Target, an enoyl-CoA hydratase/isomerase family protein from Nocardioides: MTADTGELTHLRLERPSDGVVLLTLDNPDQRNAMSDEMTASWVRAVDQLAGDRSVRAVVVTGEGSAFTSGGQLDWLASEPDASVDALRDRMLPFYRAWLSIRRLEVPTIAAVNGPAIGAGLCLALACDMRCSRSKAPRWASPSPSSACTRAWPAPSSCPRWSATPPPATSS

Starting nanobody: QVQLQESGGGLVQPGGSLRLSCAASGTIGDSIEYGWYRQAPGKERELVASILLNGKTSYAESVEGRFTISRDNVKNTLYLQMNSLKPEDTAMYYCRDWQNRSWGQGTQVTVSS

Modelled complex:
Amino acid sequence: MTADTGELTHLRLERPSDGVVLLTLDNPDQRNAMSDEMTASWVRAVDQLAGDRSVRAVVVTGEGSAFTSGGQLDWLASEPDASVDALRDRMLPFYRAWLSIRRLEVPTIAAVNGPAIGAGLCLALACDMRCSRSKAPRWASPSPSSACTRAWPAPSSCPRWSATPPPATSS
Amino acid sequence: QVQLQESGGGLVQPGGSLRLSCAASGTIGDSIEYGWYRQAPGKERELVASILLNGKTSYAESVEGRFTISRDNVKNTLYLQMNSLKPEDTAMYYCRDWQNRSWGQGTQVTVSS
């Protein structure tokens, strides 16, 4: 084991093919909730990938039925005496951690395998592209064979970086 | 940018104690994870202890039970309390802010037999 003993918790990093990295949010019993442990593992993984010249694309998906249920705000709610400033100070590093995926200079793809709630939607929006496995009505529409889109959903829950969505490249 | 400065190192006899401090230019709550690493001469840098935003701590097997990582958000300081020091704990100790990818310059700990 190298000096970096940062085992990934609630996160898997796999290389399914040359130049492709698959990041899987792997806390399925909690619908891939973004625990502090997963968040720390995410920061470590993104930092490693940013320095890895063999990486050409990064895919992000969720294990099981959900992409991610979003942040674990339950522990913040259990501190009812916390000031608004204290809550903001705790949430800022959380969102900065998940937004660190934008440091990667290779294509990032959110393979949205199921619900993406709250901060999970923000993560999907932070990727360059999103591919979804639509339920029967969506894949039955006259869309292209690819389930991927560059279009952003309406940005109602992601205030800092959702104000300027990437340009849509439809045609 | 976060700047980290370690202090509290020194020369100590086996069985002694030291408390390392790491002052950060930002708040301690600006990072999801802080850690202490050490590097002995001729060895790779190794993780000694880490602390997450939720307060969960983790320790290398070689120091568990002897070292305690903590943080003080009021003083904006990360600590490593080192008890029952051994000669093999001799190393340069660094604090790490994983989220901001910052290292301090290190503080030397020497446990002379």

The site was mostly helical, including the target's D36 to D47 and R90 to R103, with small nonpolar patches among charged side chains. At the start, the binder's I32 lay against target T39 and A40, while its E33, K56 and R96 formed salt bridges with target R44, E37 and D47, respectively. Nanobody numbering is sequential along the chain, and all replacements were in the binder.

All structures here were computed, and every outcome is a prediction from the modelled interface, not a measurement. Each variant was compared with the baseline, the best design up to that point.

## Variant 1: position 52

L52->K made the nanobody far less likely to bind, by the model. This CDR2 leucine had rested against target E37. Lysine might seem a natural partner for glutamate, but the variant could not be placed reliably, suggesting that nonpolar packing mattered more here than added charge.

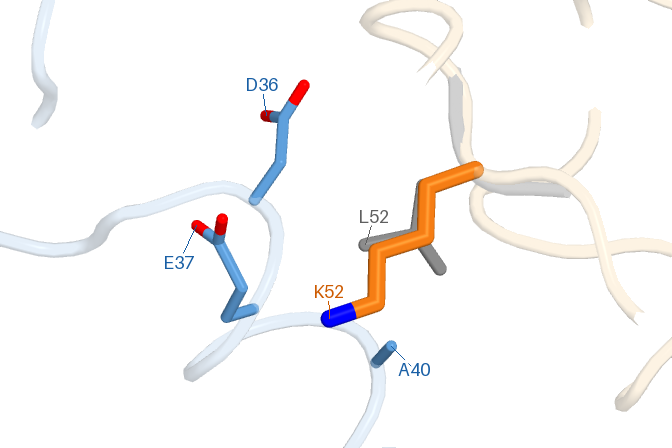
L52->K overlaid on the earlier pose near target D36, E37 and A40, with the old side chain gray, the new one orange and target residues blue. The close-ups each come from a single predicted structure, whose polar contacts are dashed; the description keeps to bonds found in a majority of the models.

## Variant 2: positions 29, 50 and 101

G29->N/S50->W/R101->T had a strongly negative predicted effect. Binder G29 had grazed target D89 and P93, S50 had grazed target R44, and R101 had leaned on the like-charged target R103. No dependable pose emerged. Tryptophan may have crowded the interface, but its effect could not be separated from the others.

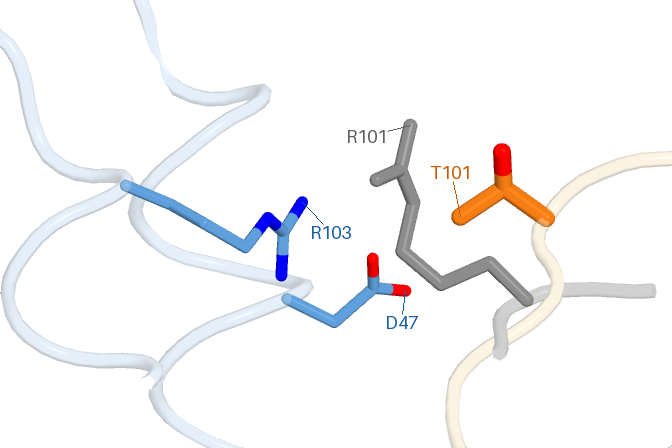
R101->T overlaid on the earlier pose, with target D47 and R103.

## Variant 3: position 31

With S31->P, the modelled interaction became much stronger. The serine had only brushed target P93, and proline made no lasting contact. However, the neighbouring binder D30 gained a backbone-to-backbone hydrogen bond with target D89. Proline restricts the backbone, so it may have held CDR1 in a useful shape. This variant became the baseline.

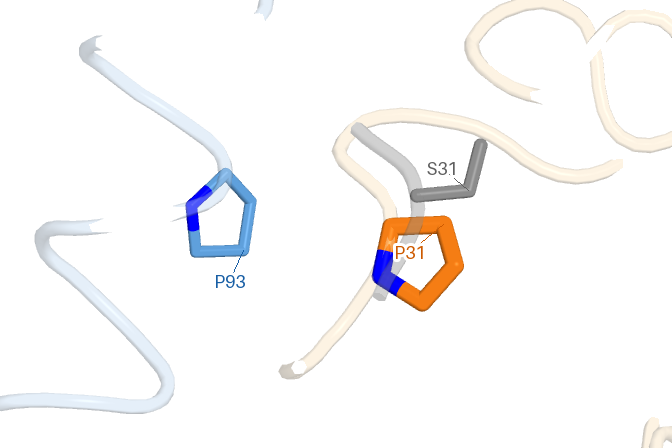
S31->P beside target P93.

## Variant 4: position 98

W98->Y was predicted to stabilize the complex. Both the old and new CDR3 rings lay against target R44, so the contacts did not explain the gain. A smaller, more polar aromatic may have fitted the charged surroundings better. Y98 was carried forward with P31.

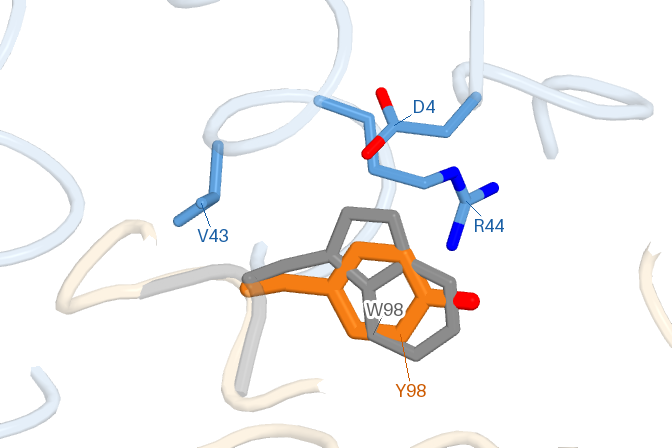
W98->Y with target D4, V43 and R44.

## Variant 5: position 33

E33->M ranked far worse. The CDR1 glutamate had touched target A40 and formed a salt bridge with target R44. Methionine cannot make that bridge, and the model found no convincing pose, suggesting that this arrangement relied on the charge pair.

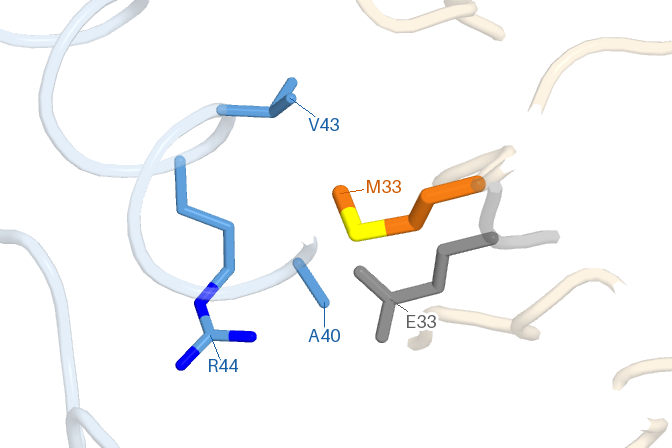
E33->M with target A40, V43 and R44.

## Variant 6: position 53

For L53->Y, the predicted effect was strongly negative. Tyrosine lay against target R90, as leucine had, but the adjacent binder N54 lost its backbone hydrogen bond to target D36. In this pose, the larger ring may have nudged CDR2 out of place.

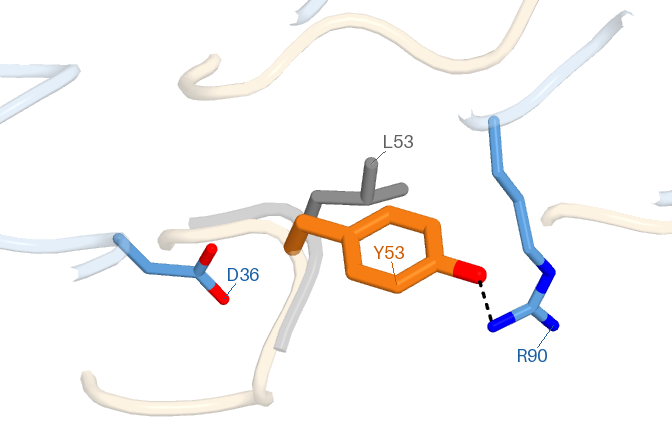
L53->Y with target D36 and R90.

## Variant 7: positions 32, 54 and 99

The modelled interaction weakened greatly with I32->L/N54->Y/Q99->F. Binder I32 had covered target T39 and A40, and N54 had bonded through its backbone to target D36. Binder Q99 had sat against target P93 and A97, hydrogen bonding to the P93 backbone, which a phenylalanine side chain cannot do. With every CDR altered and the pose uncertain, no single cause stood out.

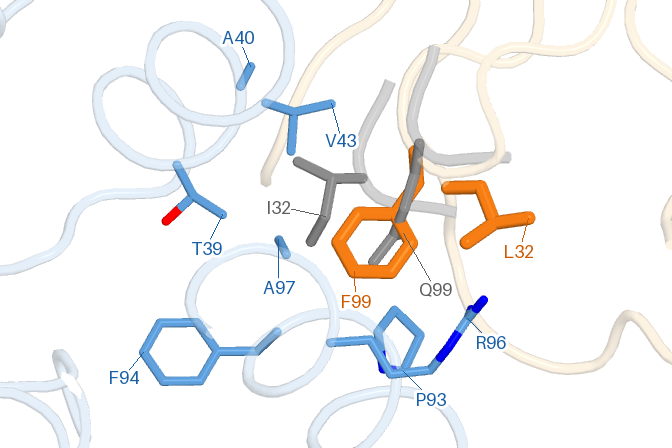
Q99->F and I32->L overlaid on the earlier pose, with target T39, A40, P93 and A97.

## Variant 8: positions 54, 98 and 101

N54->E/Y98->V/R101->Y was predicted to destabilize the complex severely, and gave no reliable pose. It put an acid where the binder had met target D36, removed the ring lying on target R44, and replaced the arginine touching target D47 and R103. Repulsion and lost packing were both plausible causes.

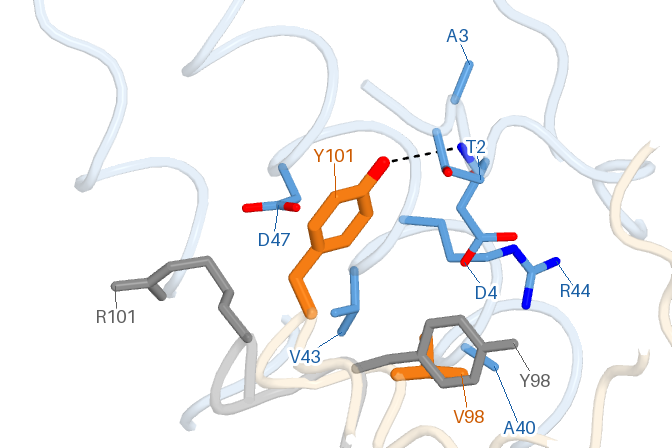
R101->Y and Y98->V near target V43, R44 and D47.

## Variant 9: positions 32, 99 and 101

By the model, I32->V/Q99->A/R101->K was much less likely to bind, and its placement was uncertain. Valine offered less surface to target T39 and A40, alanine gave up the side-chain bond to the target's P93 backbone, and lysine changed the reach toward target D47. Several modest losses may have added up.

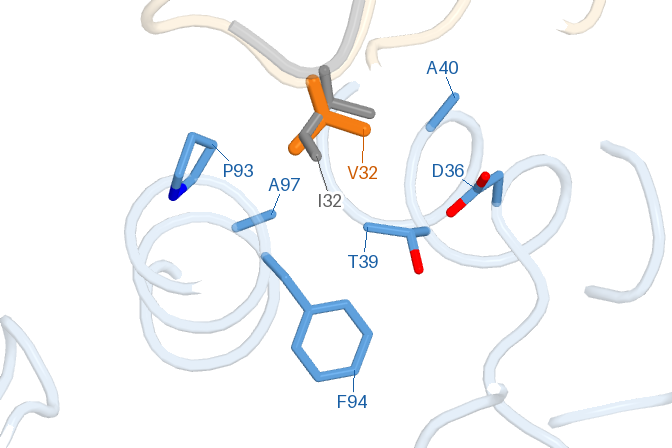
I32->V near target T39 and A40.

## Variant 10: position 33

E33->Q made the modelled interaction much weaker. Glutamine kept the contact with target A40, but met target R44 with a hydrogen bond instead of a salt bridge. Since the shape hardly changed, the negative charge was probably what this pose needed.

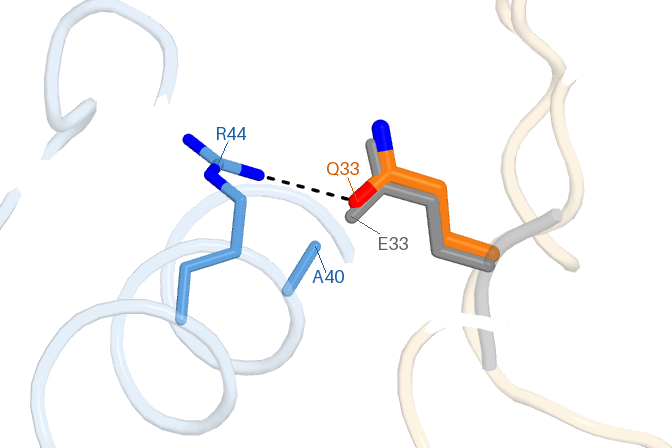
E33->Q with target A40 and R44.

## Variant 11: position 33

A strongly negative effect was predicted for E33->N. Asparagine is neutral and shorter than the glutamate that had reached target A40 and R44. The model did not settle on a pose, again consistent with a need for the salt bridge in this baseline.

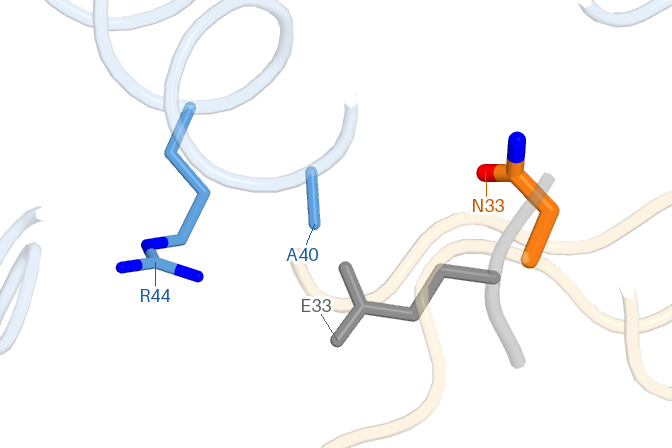
E33->N with target A40 and R44.

## Variant 12: position 29

G29->S ranked worse. Whereas glycine had only skimmed target D89 and P93, serine packed against target L92 and P93. But binder D30 lost its backbone hydrogen bond with target D89. The added contact apparently did not repay a disturbance of the loop.

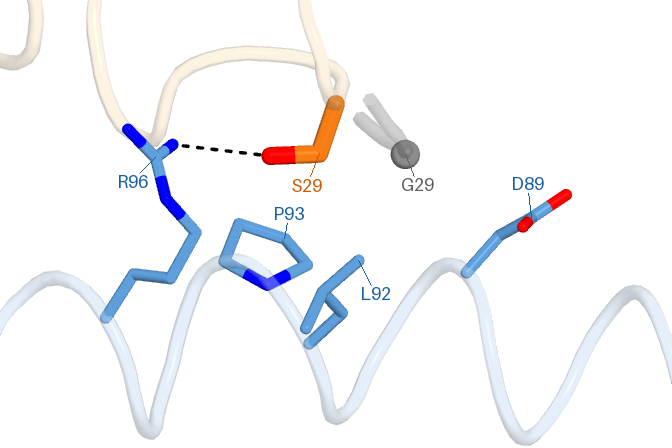
G29->S with target D89, L92 and P93.

## Variant 13: positions 30, 33 and 101

D30->Y/E33->A/R101->G was predicted to be strongly destabilizing. Binder Y30 kept the backbone bond with target D89, packed against it and removed a like-charge pairing. However, A33 lost the bridge to target R44 and hardly reached A40, while G101 gave up the contacts with target D47 and R103. These losses probably outweighed any benefit at position 30.

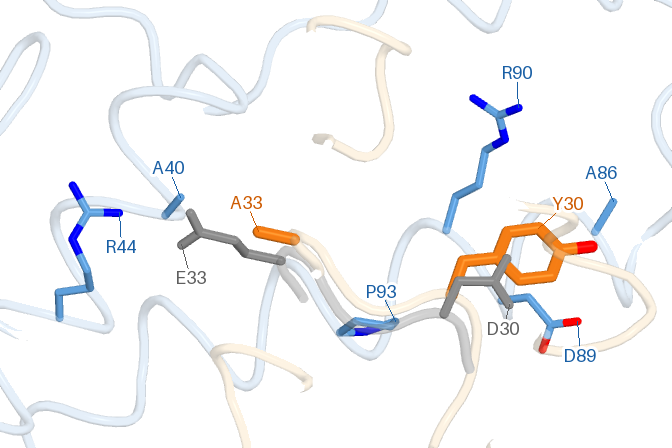
D30->Y and E33->A with target A40, R44 and D89.

## Variant 14: positions 33, 53 and 58

E33->M/L53->Y/S58->H had a positive predicted effect and became the baseline. The pose shifted. Binder M33 lay across target A40, V43 and R44, and Y53 left target R90 for P93 and F94, surfaces well suited to a ring. Binder H58 reached target E7 and R44, where serine had made no lasting contact.

CDR1 also changed partners. Binder D30 traded its backbone bond with target D89 for a salt bridge with target R96, and I32 moved from target T39 and A40 to V43. M33 and Y53 had each ranked far worse alone, and H58 was never tried alone, so the gain belonged to the combination. Nonpolar packing in the new pose may have compensated for the lost bridge to target R44.

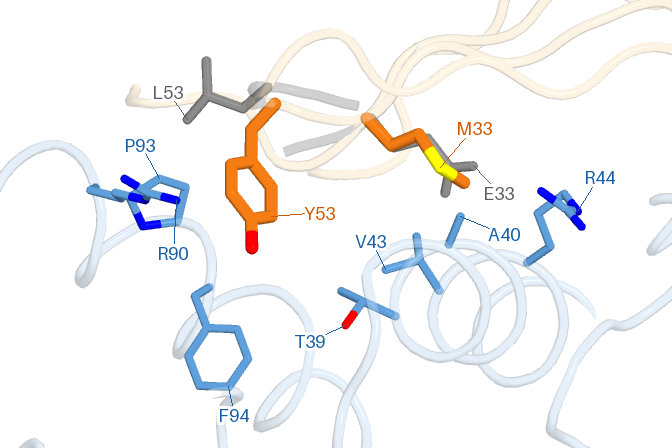
E33->M and L53->Y with target A40, V43, R44, P93 and F94, the old binder overlaid on the new pose.

## Variant 15: position 98

After Y98->I, the modelled interaction was far weaker. Tyrosine had covered target V43, R44 and D47 and bonded through its backbone to target R103. Isoleucine retained only R44 and D47. Although binder Q99 gained contact with target R103, framework Y37 lost its hold on target D4, and D30 its packing on target R96. The ring seemed to support the wider interface.

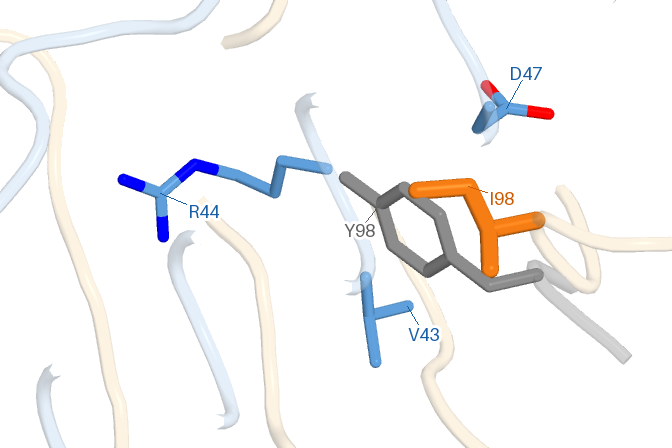
Y98->I with target V43, R44 and D47.

## Variant 16: position 98

Y98->E left the nanobody far less likely to bind, by the model, with no trustworthy pose. Glutamate could in principle pair with target R44, but it removed the ring from target V43 and brought negative charge near target D47. Both probably counted against it.

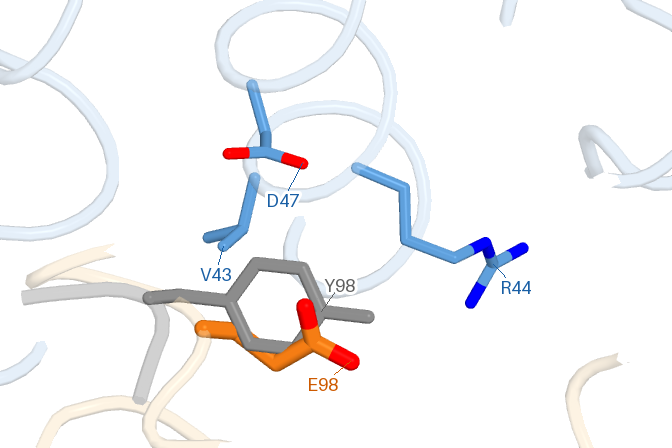
Y98->E with target V43, R44 and D47.

## Variant 17: position 54

N54->S ranked about the same. Serine preserved the hydrogen bond to target D36, and binder I32 gained contact with target P93. Either small polar residue appeared adequate, and the baseline kept N54.

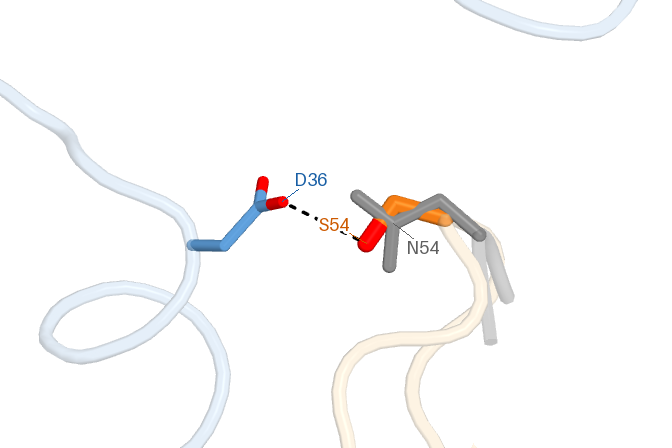
N54->S with target D36.

## What the predictions favored

The best design was variant 14, carrying S31->P/E33->M/L53->Y/S58->H/W98->Y. It ranked far better than the start, and its interface was predicted with confidence.

Final sequence: QVQLQESGGGLVQPGGSLRLSCAASGTIGDPIMYGWYRQAPGKERELVASILYNGKTHYAESVEGRFTISRDNVKNTLYLQMNSLKPEDTAMYYCRDYQNRSWGQGTQVTVSS

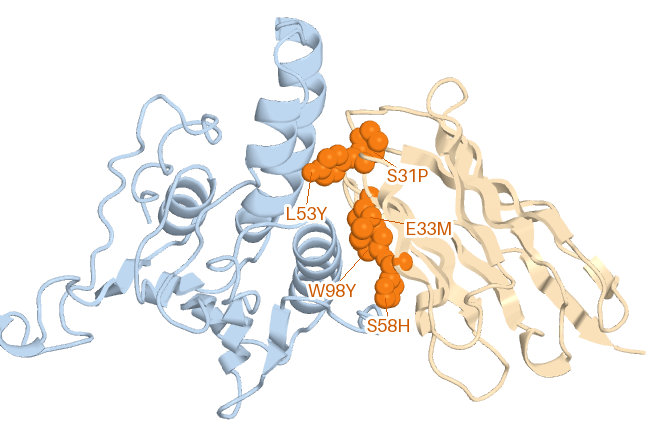
The final complex, with the target pale blue, the binder pale orange and side chains differing from the start as orange spheres.

The predictions favored a nonpolar centre: binder I32 on target V43, R96 and A97, M33 on target A40, V43 and R44, and L52 on target D36, T39 and A40. Aromatic rings flanked it, with Y53 on target P93 and F94, H58 on target E7 and R44, and Y98 on target V43, R44 and D47. In CDR1, glycine at 29 and proline at 31 were preferred, probably for loop shape.

Around this centre, the modelled interface paired opposite charges: binder D30 with target R96, K56 with target E37, and the binder's R96 and R101 with target D47. A small polar residue at 54 served target D36, while framework Y37 and L47 held target D4. Many of these contacts were never tested individually.

The predictions argued against lysine at 52, isoleucine or glutamate at 98, and removing the acid at 33 or introducing Y53 on its own. Methionine at 33 and tyrosine at 53 were favored only together with H58, in the shifted pose.